User: How does this 87-residue minibinder sit on its target, a STAS/SEC14 domain-containing protein from Cytophagales?

Starting design: SPNVTDAMLGMKKGDLSLFVRDREDGDIVTLTLLLKRSDGTVLERERMTFPKDDRAAKERFLDIFEDVVFEYGLPDAPMETVEPEDD

Target: MTCYKNQYVTVEIDSELQALVQTWHGFAKGESYRQAWDESLKIAREHRLTHWLINQSELKGVNYEDWQWVNDNWKPRFEQEITENFTAIVLANNIFDEMAGRITSRKVNGQAQKSATGYFADKKRAEAWLKSLAQPVI

Backbone model:
């Protein structure tokens, strides 16, 4: 179910995954980029979604200042409002995926996870990972 | 340019930002790592240029990247592809 769309992104709810799915493309910037994140948070709250799939496989880049705004302004609001979450990110670049693999393998050691971020070379693997995770009780 | 690809991965922890740029020009790869604070201070910088089929050079860069990430405890937020700056 498509819930938001602009020139850079389609935001959907995947009923099978029970997940918010962002599909990005092009060089994202400006108010449209920032609004997509605000709308995504609104949709996730309204539908009580804790599982996110952020598909960046066709993303060429994000404007630097807008990227900083998401991390400095949006992310604190997300963490305050959705305290338990699982986020799968699909990266387009093979070297970036290898780098993410190095980081991810070091972080998951012997603890029950209430929140996690995973990085994947393709959407199919990201979906499988999200399916393997229990939905939090809301 | 149609023969050049250029992508940058960004990640953060607190006031630290780490950027890794993958610029490919034909068969030549340039990987750049830059760790900065929010005030612009550069803490780490590495640059390697090598043929794209040089797996050993790529693995050395990945080792450097992993060491920097571990030393500074990066990231505390999702990594994202960001627009490379023009030089």
């Amino acid at each position: 179910m498509t819930c938001y769309k602009n020139q850079y992104v389609t935001v959907e709810i995947d009923s099978e995954l029970q997940a918010l799915v962002q599909t990005w493309h092009g060089f994202a910037k400006g108010e449209s980029y920032r609004q997509a994140w605000d709308e995504s948070l609104k949709i996730a709250r309204e539908h009580r979604l804790t599982h996110w799939l952020i598909n960046q496989s066709e993303l060429k880049g994000v404007n630097y200042e807008d990227w900083q705004w998401v991390n400095d302004n949006w992310k604190p609001r997300f963490e305050q409002e959705i305290t338990e979450n699982f986020t799968a990110i699909v990266l387009a670049n093979n070297i970036f995926d290898e780098m993410a693999g190095r980081i991810t393998s070091r972080k998951v050691n012997g603890q029950a996870q209430k929140s996690a971020t995973g990085y994947f070379a393709d959407k199919k693997r990201a979906e499988a990972w999200l399916k393997s995770l229990a939905q939090p009780v809301i | 340019s149609p023969n050049v690809t250029d992508a940058m991965l960004g990640m953060k922890k607190g006031d630290l930002s780490l950027f890794v740029r993958d610029r490919e020009d034909g068969d030549i790869v340039t990987l750049t790592l830059l760790l900065k604070r929010s005030d612009g201070t550069v803490l780490e910088r590495e640059r390697m240029t090598f043929p794209k089929d040089d797996r050993a050079a790529k693995e050395r860069f990945l080792d450097i990247f992993e060491d920097v990430v571990f030393e500074y405890g990066l990231p505390d937020a999702p990594m994202e592809t960001v627009e490379p700056e023009d030089d």

Reply: The binder's helix rests L62, F65 and V69 on a hydrophobic patch around target M99 and I103, bordered by salt bridges to target E98, R102 and R106. Its strands cover target F96 and W67, and its C-terminal loop runs past target Y119 to V62. All structures and effects described here are computed predictions, untested by experiment.

User: What does L9K+L62E+E66D do?

Reply: It is predicted to destabilize the complex severely, and no reliable binding mode emerges. L9 and L62 originally cover target M99, so burying charges there is a plausible cause. Shortening E66 may also hinder its pairing with target R102 and R106.

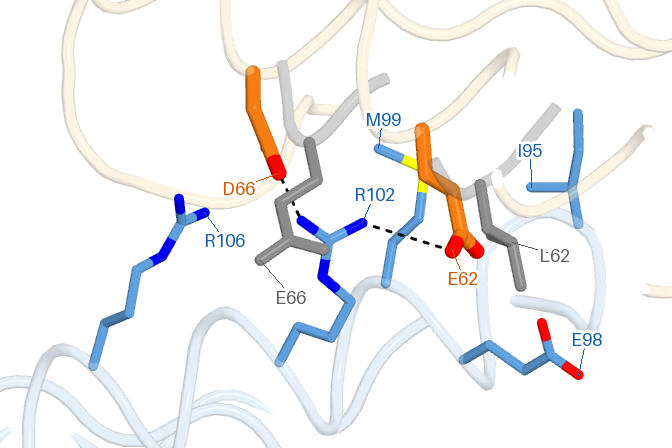
L62E and E66D near target E98, M99, R102 and R106, with old side chains gray, new ones orange and target residues blue. The close-ups each come from a single predicted structure, whose polar contacts are dashed; the text goes by what most predictions agree on, which may be fewer bonds.

User: And A7P+E66I?

Reply: This mutant is predicted to bind more weakly. P7 only grazes target F96, which alanine contacts, and proline generally suits strands poorly. I66 trades salt bridges to target R102 and R106 for nonpolar contact. Either substitution could be responsible.

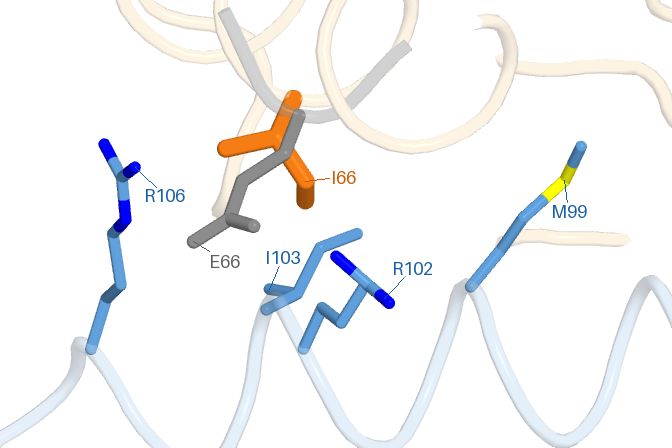
E66I beside target R102, I103 and R106.

User: What about E66R+M79Y?

Reply: The pair is predicted to be strongly deleterious, leaving the binder's placement uncertain. R66 would face like charges on target R102 and R106, while tyrosine may crowd methionine's site among target A100, I103 and Y119.

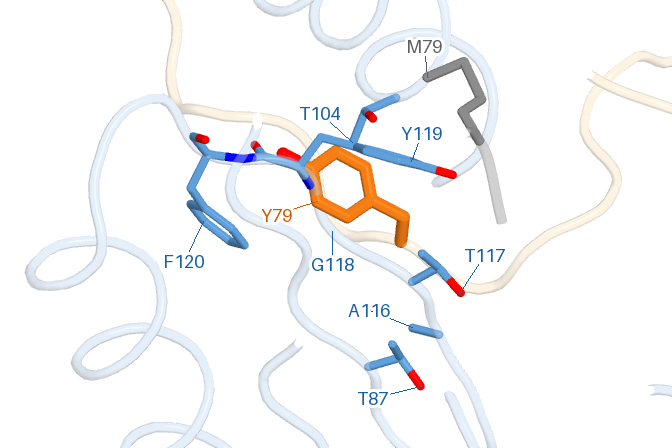
M79Y, overlaid on the earlier pose, near target T104, T117 and Y119.

User: How does D76E+T81P fare?

Reply: It is predicted to stabilize the complex and becomes the baseline. T81's backbone hydrogen bond to target Q56 gives way to P81 lying against target L59 and pairing with the target V62 backbone. Proline may preshape the loop, though E76, now brushing target K107, could contribute.

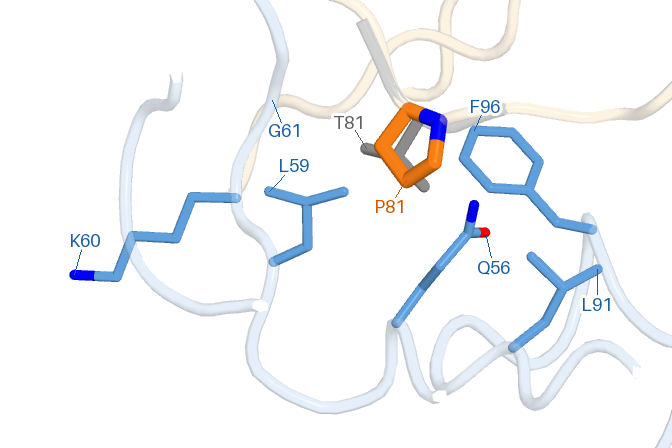
T81P among target Q56, L59, K60 and G61.

User: What happens with D22R+P75G+P78L?

Reply: This mutant is predicted to bind much more tightly, so it is the new baseline. Where proline makes only glancing contact, the G75 backbone hydrogen-bonds to target K107 and Y119, and neighbouring E76 gains bonds to target T117. Glycine's flexibility may permit this, but its effect is not isolated. R22 stays on target I95 and F96 while losing a hydrogen bond to target N93, and L78 touches only lightly.

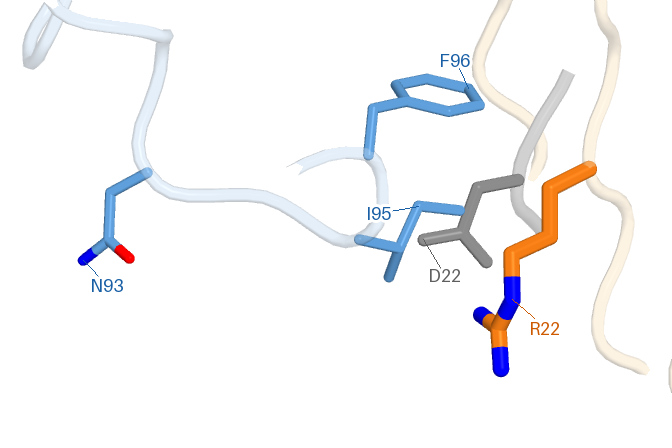
D22R beside target N93, I95 and F96.

User: And R22M+M79V+E83R?

Reply: These are predicted to be deleterious. M22 and V79 keep their predecessors' partners, while R83 keeps its backbone bond to target V62 but stops resting against it. Such modest shifts do not clearly explain the result.

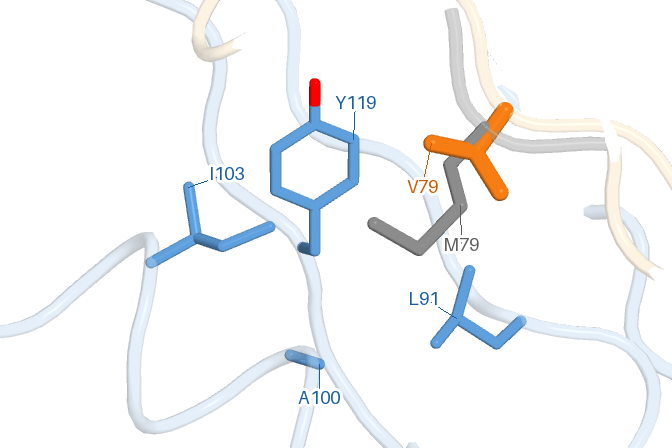
M79V near target L91, I103 and Y119.

User: What does L62R+F65W+E76Y do?

Reply: Much weaker binding is predicted. W65 leaves target M99 and I103 for target Y119, and R62 brings positive charge beside target R102, probably disrupting the helix's hydrophobic seat. Y76 touches target S115 but forfeits glutamate's bonds to target K107 and T117.

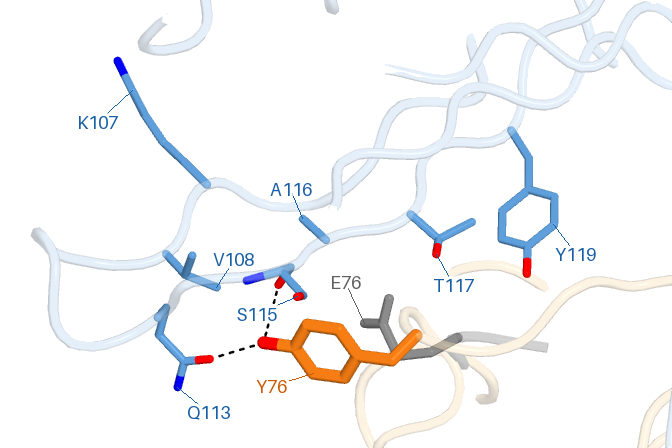
E76Y near target K107, S115 and T117.

User: How about L9A+F70N+E76P?

Reply: It is predicted to destabilize the complex. A9 no longer reaches target F96, and N70 gives up phenylalanine's contacts with target I103, R106 and K107, suggesting that lost nonpolar coverage matters. P76 keeps a backbone bond to target T117 but loses the salt bridge to target K107.

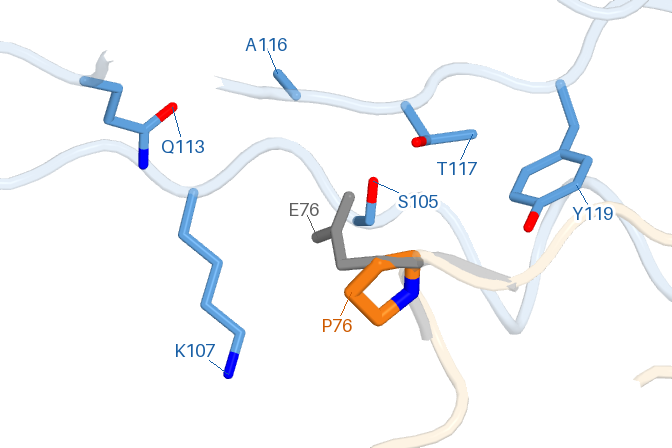
E76P near target K107, T117 and Y119.

User: And M8Q+F70Y+E80I?

Reply: The combination is predicted to be beneficial and is carried forward as the baseline. I80 exchanges glutamate's hydrogen bond to target Y33 for contact with target V62, while staying against target W67. These nonpolar neighbours plausibly favor isoleucine, though the credit may be shared. Y70 remains on target I103 and R106, and Q8, like methionine, only skims target F96.

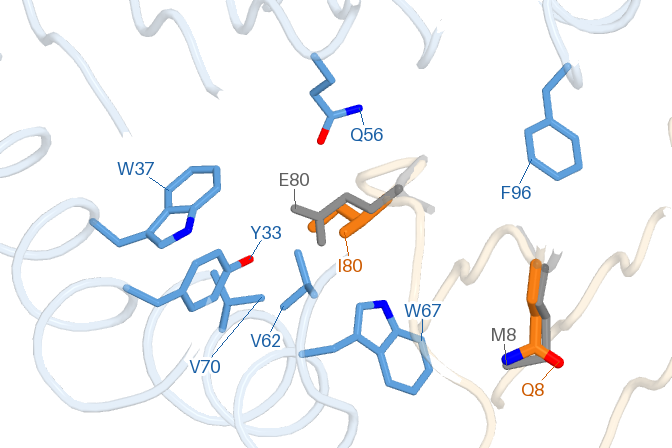
E80I and M8Q with target Y33, V62, W67 and F96.

User: What comes of G75M+P81N+E83I?

Reply: This mutant is predicted to bind far more weakly. N81 loses proline's contacts with target L59, G61 and A92, and I83 loses the backbone bond to target V62, which together may loosen the loop. M75 preserves the backbone bond to target Y119.

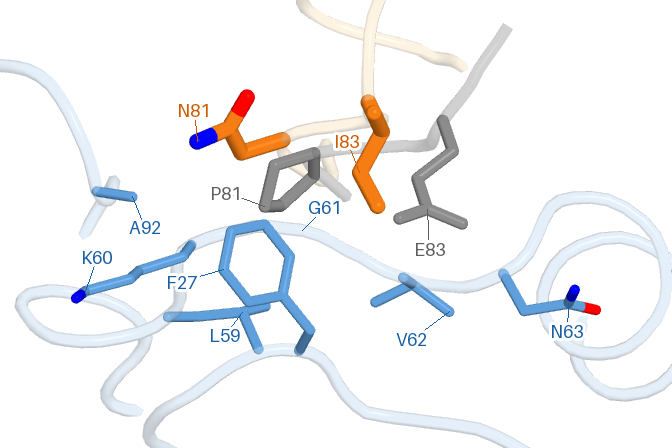
P81N and E83I along target F27, L59, G61, V62 and A92.

User: What about L78N+I80L+E83L?

Reply: A large destabilization is predicted. L80 keeps target W67 but loses target V62, so side-chain shape may matter alongside hydrophobicity. Position 78 shifts from target K75 to target I89, a nonpolar partner for polar asparagine. L83 retains glutamate's contacts.

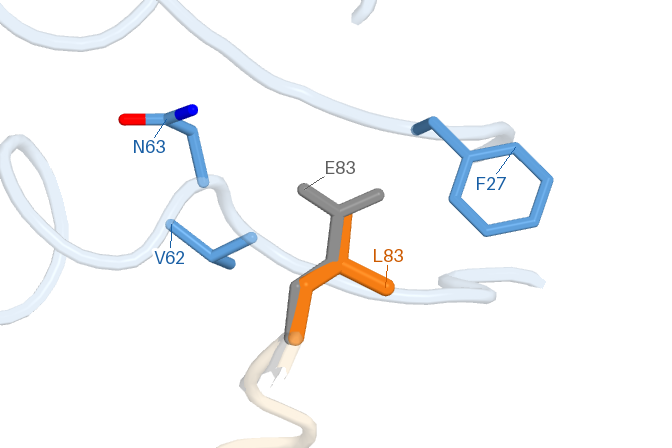
E83L beside target F27, V62 and N63.

User: And R22D+M79E+I80D?

Reply: It is predicted to be highly deleterious, with no dependable docking. In the baseline, M79 lies on target L91 and Y119, and I80 on target V62 and W67. Carboxylates there would probably shed water without adequate compensation. D22 simply restores the starting residue.

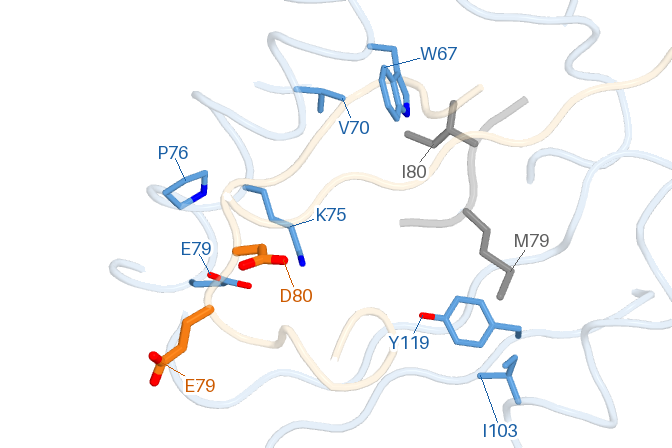
M79E and I80D, overlaid on the earlier pose, near target W67, V70, I103 and Y119.

User: How does Y70F+G75A+E83P compare?

Reply: It is predicted to bind much more weakly. Proline lacks a backbone NH, and P83 loses the bond to target V62, while binder V82 and E85 leave target Y64. F70 and A75 keep their contacts and add target K107, making P83 the likeliest cause.

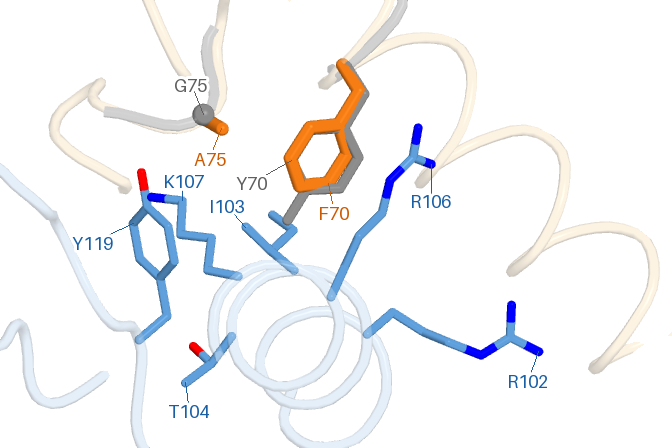
Y70F and G75A near target I103, R106, K107 and Y119.

User: What does E66A+Y70F do?

Reply: The pair is predicted to be roughly neutral, and the baseline stays. A66 loses the salt bridges to target R102 and R106, while F70 matches tyrosine's contacts. Those bridges appear dispensable here, perhaps because binder E59 and D63 still pair with target R102.

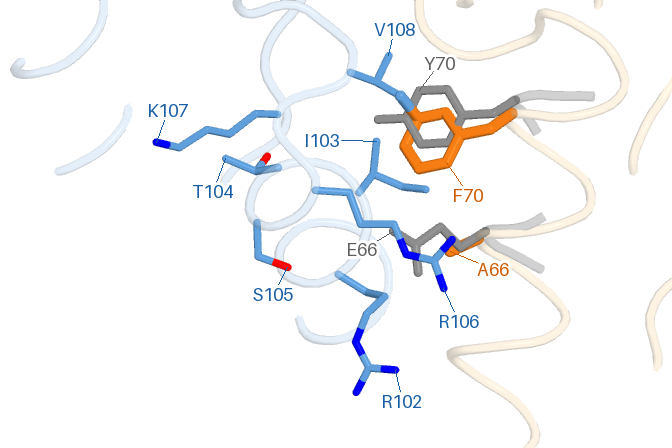
Y70F and E66A facing target R102, I103 and R106.

User: And G10W+K58N?

Reply: Together they are predicted to destabilize the complex greatly. Glycine scarcely reaches the target, whereas W10 meets target Y64 and W67, but binder F19 loses target W67, suggesting crowding. N58 replaces a salt bridge to target E98 with a hydrogen bond.

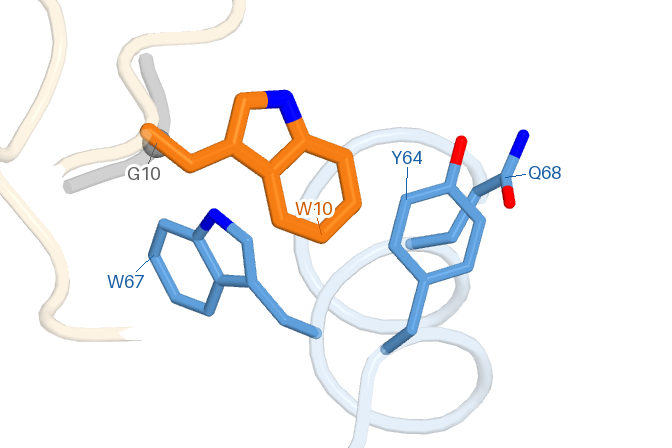
G10W beside target Y64, W67 and Q68.

User: What about Q8L+K58Q+E76A?

Reply: Far weaker binding is predicted. Q58 loses the salt bridge to target E98, and binder E59 loses its bridge to target R102. A76 keeps the backbone bond to target K75, and position 8 has little contact either way. Both mutants replacing K58 fare poorly, hinting that its charge matters, though neither isolates it.

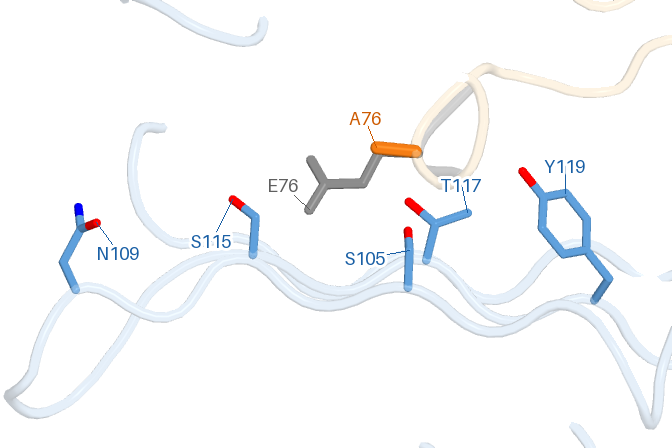
E76A near target S115, T117 and Y119.

User: What happens with Y70F+I80E+E83P?

Reply: This mutant is predicted to be strongly deleterious. E80 regains the hydrogen bond to target Y33 but leaves target V62, and P83 again loses its backbone pairing. Since Y70F also occurs in a neutral mutant, the loop substitutions are the likelier causes.

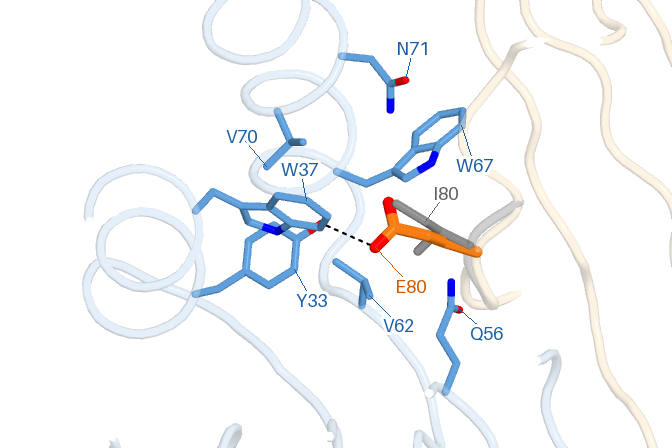
I80E among target Y33, V62 and W67.

User: Which design is best overall?

Reply: The baseline carrying M8Q+D22R+F70Y+P75G+D76E+P78L+E80I+T81P is predicted to bind much more tightly than the start, with a confidently modelled interface.

Its sequence: SPNVTDAQLGMKKGDLSLFVRRREDGDIVTLTLLLKRSDGTVLERERMTFPKDDRAAKERFLDIFEDVVYEYGLGEALMIPVEPEDD

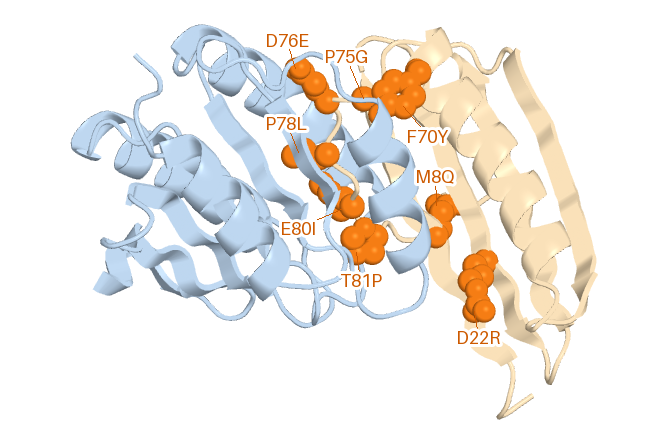
The whole final complex, with the target pale blue, the binder pale orange and side chains that differ from the start as orange spheres.

User: What does this target want from a binder?

Reply: The predictions favor a closely fitted C-terminal loop, with backbone hydrogen bonds to target Y119, Q56 and V62. The preferred loop has glycine at 75, methionine at 79, isoleucine at 80, proline at 81 and glutamate at 83, although these were only changed in combinations.

On the helix, they favor hydrophobic L62, F65 and V69 over target M99 and I103, an aromatic ring at 70, lysine at 58 opposite target E98, and acidic residues near target R102, with E66 apparently optional. On the strands, A7, L9 and R22 cover target F96, and F19 covers target Y64 and W67.

They disfavor combinations that put charge at binder positions 9, 62, 79 or 80, tryptophan at 10 or 65, or proline at 7 or 83.